Changing a nanobody against a Sodalis GlcG/HbpS family protein

The starting design is a 114-residue nanobody (VHH) that sits against the helices and a neighbouring strand and loop of a GlcG/HbpS family heme-binding protein from Sodalis. All structures and binding outcomes here are computed predictions, not laboratory measurements.

Target: MAFGAHHRCPPLPRLLAQRKAYTALMLRRSTCQVSEEVQRGAMALGVLNDAMLLPMPGGMPIRMQGAVVGAIGISGLPVEQDIALAESWAQRFG

Starting nanobody: DVQLQESGGGLVQAGGSLRLSCAASGSVFSFYGMGWWRQAPGKEREFVARINRKGRILLADSVKGRFTISIDSAENTLALQMNRLKPEDTAVYYCFATGDAFYWGQGTQVTVSS

Backbone model:
């Protein structure tokens, strides 16, 4: 009898956090803003052809002297707490 | 660019009240959320309160039951009503807002005397 090892799927919050940070970095704005732009039809992520983009709140760009130099993504909490924590980290560097 | 301007700070006796206001360039409803941070001398900045444009509120445990955050749509301002103030509430209070990025104002001093 053989037992297969089950792959541990990446924790969903960790994957979502990575994609939120990626989205904020690539689009140079909060994923709150990206989510709103998608919702109101101002942006269609499908035309960008990038499966990593995620218009879900909880991502923030890190700015230094106005330039985006990085991004933070938070996931795994209620959405308002994800957002507040991302804001907390962004203000430390901005 | 986003401009945030705090007002309403000052000197108040312990047990007293103050109301802080934050005016924004443009509609306060254009932001995903707004709120307040504070920084006491020699301490790191501390979260105080956040309200989103649907009215959902987060408060720091240290201010629950004493502080109320709201949006005044008639005046287009964010407000922080601070009651039963303690000397530990002494800090510079910063308004913040989230849109495409995180924005904050220059701060207003609140001093609570014993």
């Amino acid at each position: 009898m053989a037992f297969g090892a089950h792959h541990r799927c990446p924790p969903l919050p960790r994957l979502l956090a990575q994609r939120k940070a990626y989205t904020a970095l690539m689009l140079r704005r909060s994923t709150c803003q990206v989510s709103e732009e998608v919702q109101r039809g101002a942006m269609a992520l499908g035309v960008l052809n990038d499966a990593m983009l995620l218009p879900m709140p909880g991502g923030m760009p890190i700015r230094m002297q106005g330039a985006v130099v990085g991004a933070i993504g938070i996931s795994g909490l209620p959405v308002e707490q994800d957002i507040a924590l991302a804001e907390s980290w962004a203000q430390r560097f901005g | 660019d986003v401009q945030l301007q705090e007002s309403g700070g000052g000197l108040v006796q312990a047990g007293g009240s103050l109301r802080l206001s934050c005016a924004a360039s443009g509609s306060v409803f254009s932001f995903y959320g707004m709120g307040w941070w504070r920084q006491a001398p020699g301490k790191e900045r501390e979260f105080v309160a956040r309200i989103n444009r649907k009215g959902r509120i987060l408060l720091a445990d240290s201010v629950k039951g004493r502080f109320t955050i709201s949006i005044d749509s008639a005046e287009n301002t964010l407000a922080l009503q601070m009651n039963r103030l303690k000397p530990e509430d002494t800090a510079v209070y910063y308004c913040f807002a989230t849109g495409d990025a995180f924005y904050w104002g220059q701060g207003t001093q609140v001093t609570v005397s014993s």

Numbering runs sequentially along each chain, without an antibody scheme. The nanobody's CDR2 faces the target's Glu80 and Glu87, CDR3 runs past target Ser30, Met60 and Arg63, and CDR1 touches target Cys32. Framework side chains meet target Ser88 and Gln91. Each trial changes the template, meaning the best design so far.

Trial 1 changes nanobody Arg50 to Phe. This CDR2 arginine forms salt bridges with target Glu80 and Glu87 and rests against Ile83. The change greatly weakens the predicted interaction, and the variant has no reliable placement. A neutral ring probably leaves those carboxylates without a charged partner.

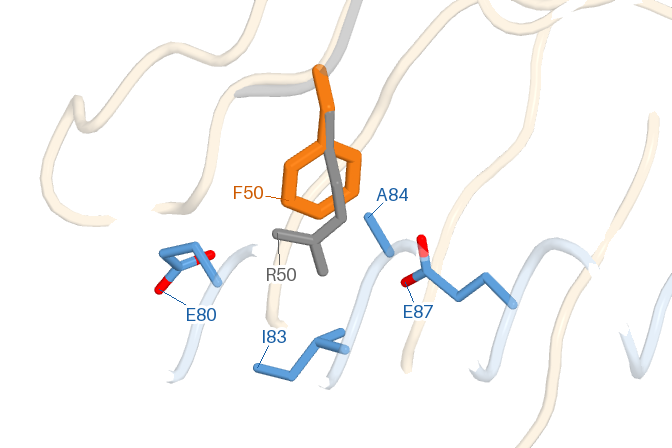
Arg50 to Phe, overlaid on the template's pose near target Glu80, Ile83, Ala84 and Glu87, with the old side chain gray, the new one orange and the target blue. These views use one predicted model apiece and draw its polar contacts as dashes; the text follows the consensus of the predictions, so the two can differ.

Trial 2 changes nanobody Tyr32, which lies against target Cys32, to Val. Relative to the template, predicted binding deteriorates sharply, and the pose becomes uncertain. Valine may be too short to cover the surface the ring reaches.

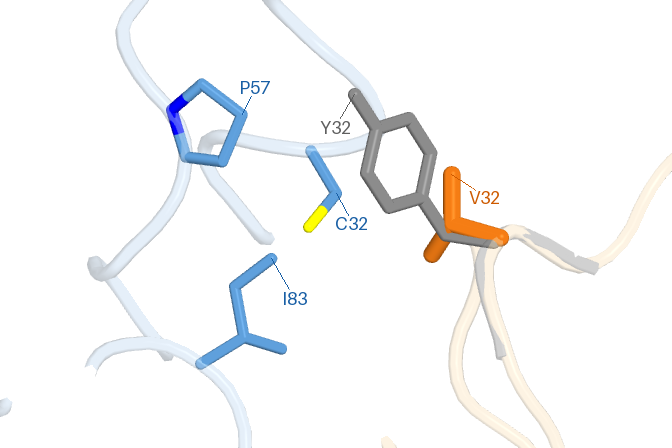
Tyr32 to Val, overlaid on the template's pose near target Cys32, Pro57 and Ile83.

Trial 3 changes nanobody Arg50, the partner of target Glu80 and Glu87, to Val. With valine installed, the nanobody is expected to be a far inferior binder. No dependable pose emerges, plausibly because valine has neither the charge nor the reach.

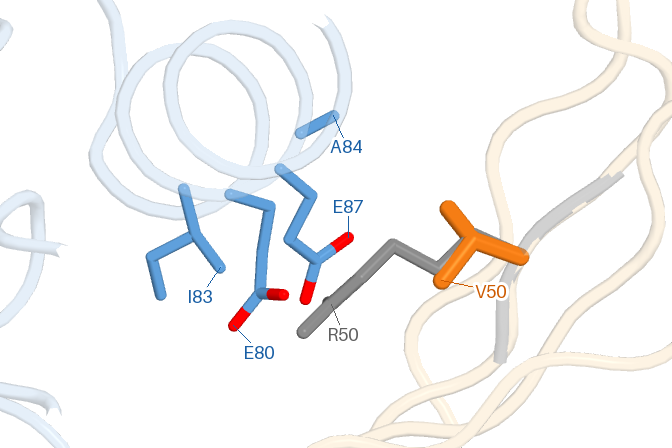
Arg50 to Val, overlaid on the template's pose near target Glu80, Ile83, Ala84 and Glu87.

Trial 4 changes nanobody Leu58, a CDR2 residue that only grazes target Glu80 and Ala84, to Ile. The predicted effect on affinity is strongly detrimental, and the docking becomes unreliable. Such light contacts do not explain so large a loss.

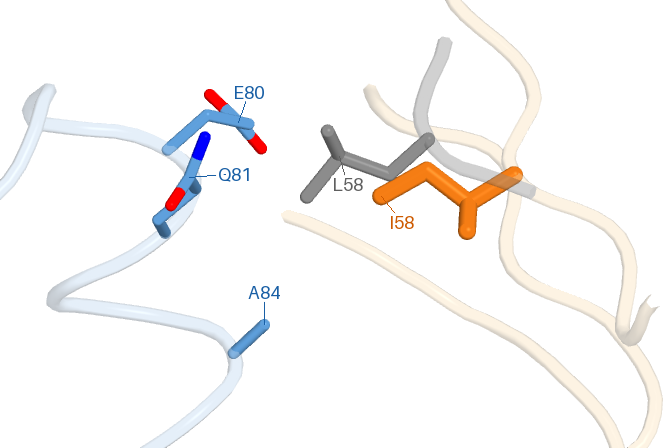
Leu58 to Ile, beside target Glu80, Gln81 and Ala84.

Trial 5 changes nanobody Arg50 to Leu, again replacing the side chain that bridges the target's glutamates. Modelled binding drops steeply, with no settled pose. Large and small hydrophobic replacements fare alike, which suggests that the missing charge is the problem.

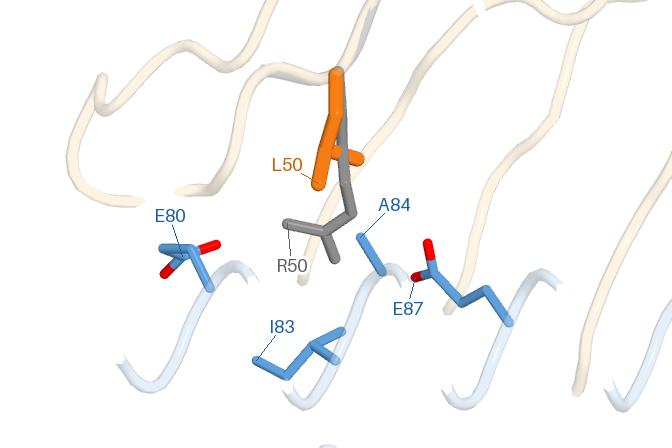
Arg50 to Leu, overlaid on the template's pose near target Glu80, Ile83, Ala84 and Glu87.

Trial 6 changes nanobody Ala101, which touches target Arg63 from CDR3, to Leu. This strengthens the predicted interaction, and the variant becomes the template. Leucine reaches target Pro61 as well as Arg63, probably covering nonpolar surface that alanine leaves open. Nanobody Phe102 gains a backbone hydrogen bond to Arg63 and contact with target Ala90, and nanobody Phe96 meets target Glu87. Nanobody Asp100 loses its salt bridge to Arg63.

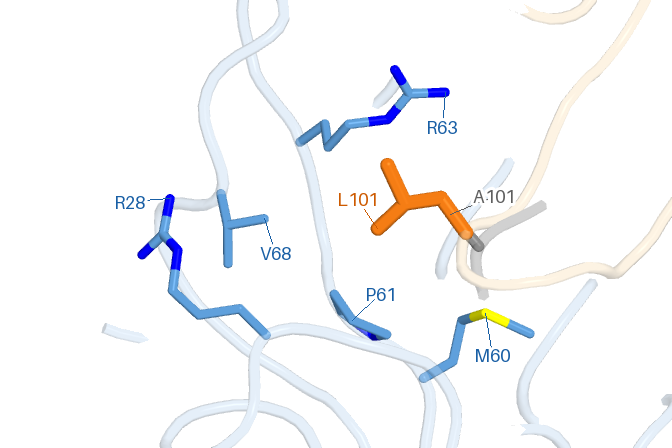
Ala101 to Leu, beside target Arg28, Met60, Pro61, Arg63 and Val68.

Trial 7 changes nanobody Arg50 to Phe on this new template, where the arginine still pairs with target Glu80 and Glu87 and touches Ile83 and Ala84. Predicted binding deteriorates badly, and the placement is again uncertain. The added CDR3 contacts apparently cannot replace the salt bridges.

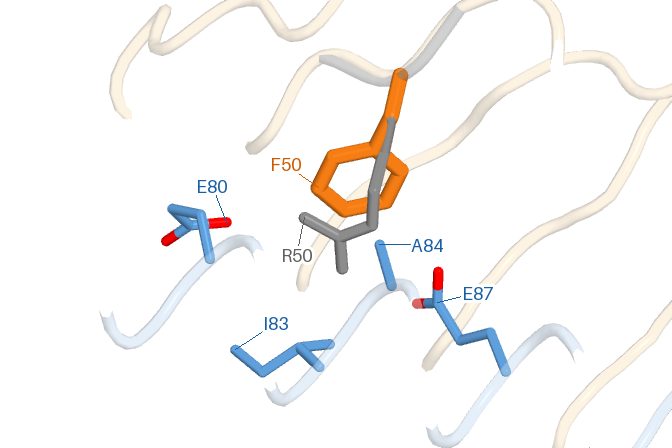
Arg50 to Phe, overlaid on the template's pose near target Glu80, Ile83, Ala84 and Glu87.

Trial 8 changes nanobody Arg53, a CDR2 residue that just brushes target Glu36, to Tyr. With tyrosine installed, the nanobody is predicted to bind far worse and has no trustworthy pose. Losing a positive charge near the glutamate may matter, but that faint contact hardly explains the drop.

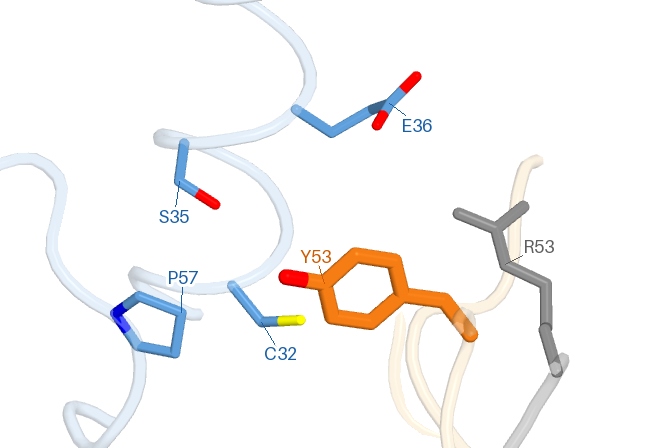
Arg53 to Tyr, beside target Cys32, Ser35, Glu36 and Pro57.

Trial 9 changes nanobody Tyr32 to Phe, Arg56 to Gly and Phe102 to Leu. Tyr32 lies against target Cys32, Gln33 and Glu36 and hydrogen bonds to Gln33, while Arg56 touches target Glu80. Phe102 contacts target Met60, Glu87, Ala90 and Gln91, and its backbone bonds to Arg63. The expected effect on affinity is beneficial, so all three changes enter the template.

Phe32 keeps the same neighbours without the hydrogen bond, and Gly56 has no lasting target contact. Leu102 retains the backbone bond and touches Glu87 and Gln91. Elsewhere, nanobody Asp100 meets target Gln33, while nanobody Glu44 loses a salt bridge to target Arg92. No single change can take the credit, though the tyrosine hydroxyl and Arg56 both look dispensable.

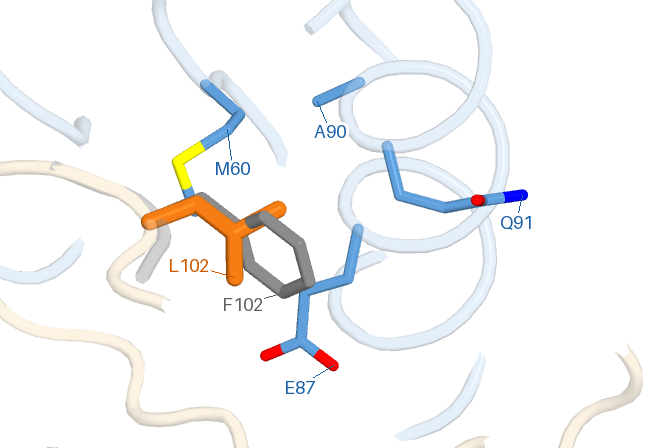
Phe102 to Leu, beside target Met60, Glu87, Ala90 and Gln91.

Trial 10 changes nanobody Leu101, which rests on target Pro61 and Arg63, to Tyr. Modelled binding holds about steady, so the template keeps leucine. Tyrosine preserves those contacts, reaches target Val68 and hydrogen bonds to the backbone of target Arg28. Nanobody Asp1 also pairs with Arg63, but nanobody Leu102 loses its backbone bond there. The gains and the loss may cancel.

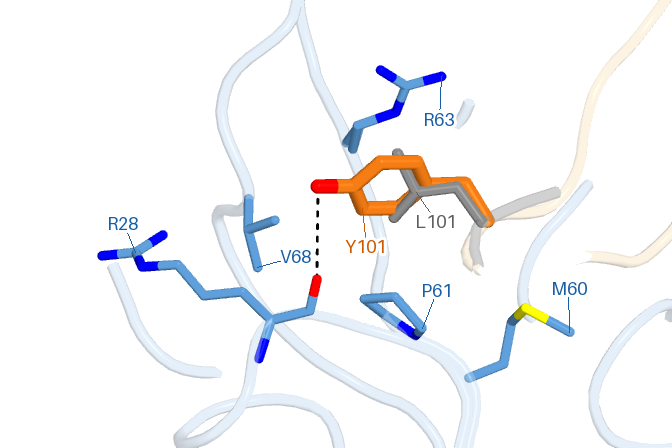
Leu101 to Tyr, beside target Arg28, Met60, Pro61, Arg63 and Val68.

Trial 11 changes nanobody Asp100 to Asn, Leu101 to Pro and Leu102 to Ala. Asp100 shares a backbone hydrogen bond with target Ser30 and touches Gln33. Leu101 covers target Pro61 and Arg63, and Leu102 bonds to Arg63 and meets Glu87 and Gln91. Together the changes severely weaken the predicted interaction, leaving the pose unresolved. Proline may distort the loop and alanine removes nonpolar bulk, but their effects cannot be separated.

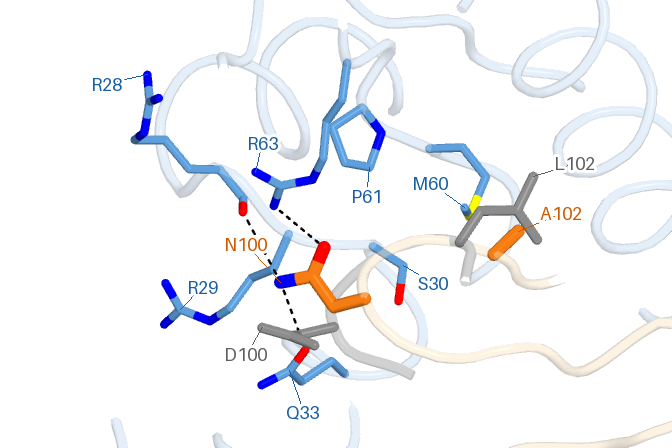
Asp100 to Asn and Leu102 to Ala, beside target Arg28, Arg29, Ser30, Gln33, Met60, Pro61 and Arg63.

Trial 12 changes only nanobody Leu102, which lies against target Glu87 and Gln91, to Gln. Relative to the template, predicted binding falls a long way. Glutamine keeps the backbone bond to target Arg63, touches Met60 and Glu87, and adds a hydrogen bond to the Glu87 backbone, but loses Gln91. The new bond probably does not repay the cost of putting an amide in a largely nonpolar spot.

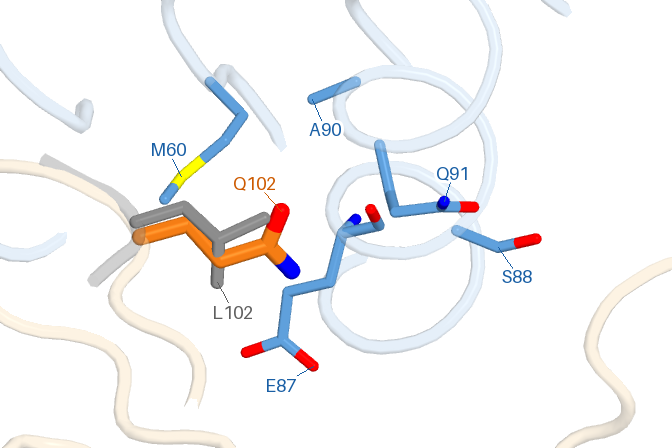
Leu102 to Gln, beside target Met60, Glu87, Ser88, Ala90 and Gln91.

Trial 13 changes nanobody Arg53 to Ser, Thr98 to Ile and Leu101 to Gly. In this template Arg53 forms a salt bridge with target Glu36, Thr98 touches target Met60 and hydrogen bonds to Glu87, and Leu101 covers target Pro61 and Arg63. With these installed, the nanobody is expected to be a much poorer binder, with no convincing placement. A charge, a hydroxyl and a hydrophobic side chain disappear together, and any of them could be responsible.

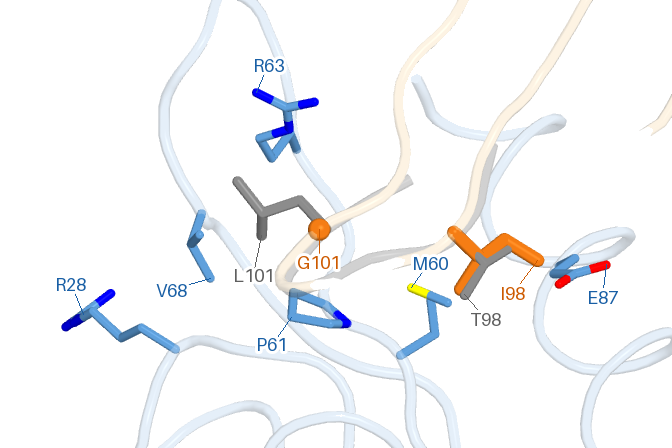
Thr98 to Ile and Leu101 to Gly, overlaid on the template's pose near target Arg28, Met60, Pro61, Arg63, Val68 and Glu87.

Trial 14 changes nanobody Gly99, whose backbone hydrogen bonds to target Ser30, to Arg. The predicted effect on affinity is beneficial, and arginine joins the template. The backbone bond remains, and the side chain adds no steady contact. In the framework, Trp37 gains contact with target Glu87, Arg45 leans on target Gln91, and Glu44 regains its bridge to target Arg92. Nanobody Arg53 loses its bridge to target Glu36, and nanobody Asp100 leaves target Gln33. The gain may be indirect, with a less flexible CDR3 seating the framework better.

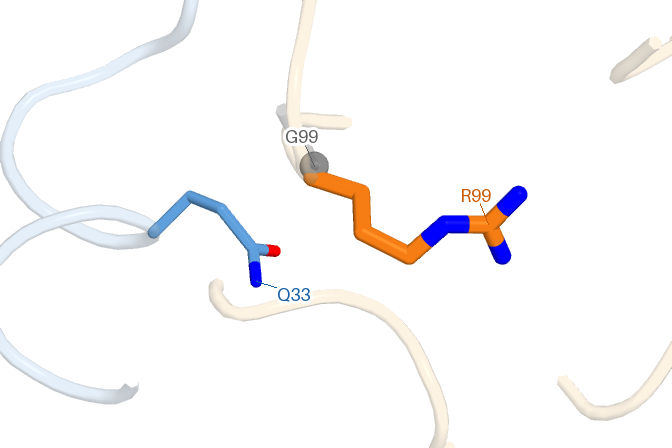
Gly99 to Arg, beside target Gln33.

Trial 15 changes nanobody Leu102 to Ile. The leucine now contacts target Met60, Glu87, Ala90 and Gln91 and keeps its backbone bond to Arg63. Modelled binding drops sharply. Isoleucine retains only Met60 and Glu87, and nanobody Trp37 and Phe96 lose contact with Glu87, although nanobody Arg53 recovers its salt bridge. Branching next to the backbone probably fits poorly here, so hydrophobicity alone seems insufficient.

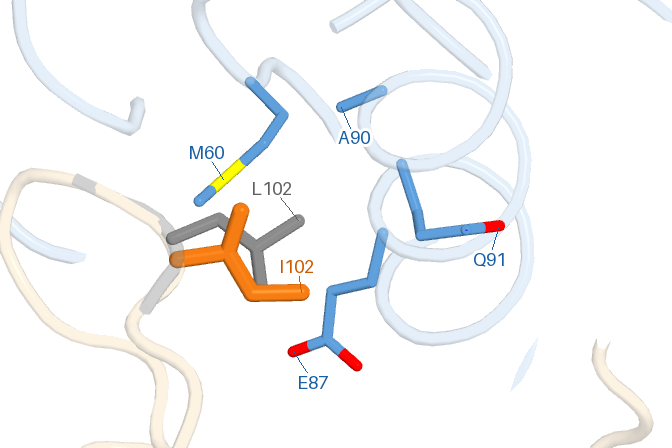
Leu102 to Ile, beside target Met60, Glu87, Ala90 and Gln91.

Trial 16 changes nanobody Phe32, which rests on target Cys32, Gln33 and Glu36, to Trp. This greatly weakens the predicted interaction. Tryptophan touches target Cys32, Pro57 and Ile83 and hydrogen bonds to Glu36 and the Cys32 backbone. However, the framework contacts gained in trial 14 disappear, suggesting that the larger ring tilts the nanobody away from that side of the interface.

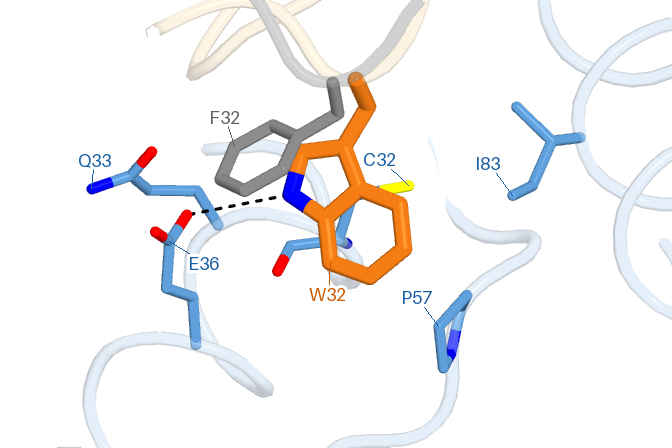
Phe32 to Trp, beside target Cys32, Gln33, Glu36, Pro57 and Ile83.

The best design overall comes from trial 14 and carries Tyr32 to Phe, Arg56 to Gly, Gly99 to Arg, Ala101 to Leu and Phe102 to Leu. It is predicted to bind far better than the start, with a confidently modelled interface.

Final nanobody: DVQLQESGGGLVQAGGSLRLSCAASGSVFSFFGMGWWRQAPGKEREFVARINRKGGILLADSVKGRFTISIDSAENTLALQMNRLKPEDTAVYYCFATRDLLYWGQGTQVTVSS

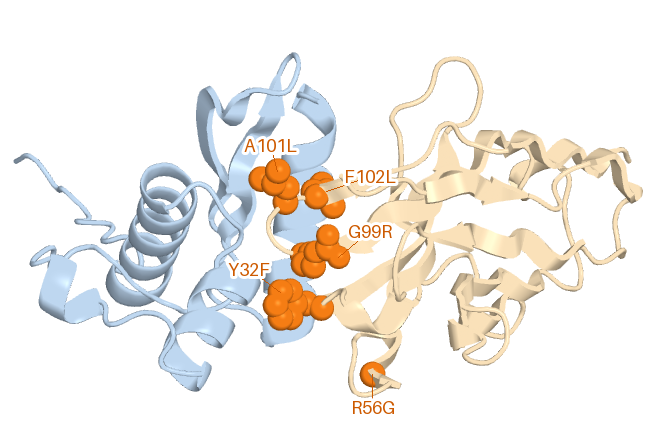
The final complex, with the target pale blue, the nanobody pale orange and the changed side chains as orange spheres.

For this target, the predictions favor arginine at nanobody position 50 to pair with target Glu80 and Glu87, supported by hydrogen bonds from nanobody Asn52 and Thr98. They favor a CDR3 whose backbone bonds to target Ser30 and Arg63, with arginine over glycine at 99. Leucine or tyrosine at 101 covers target Pro61 and Arg63, while leucine at 102 fits among target Met60, Glu87, Ala90 and Gln91. Position 32 suits a Phe or Tyr ring against target Cys32, and the framework stays close to target Gln91 and Arg92.

The predictions argue against hydrophobic replacements at nanobody position 50, Val or Trp at 32, and Gln or Ile at 102. They also disfavor Tyr at 53 and Ile at 58, for reasons the contacts leave unclear.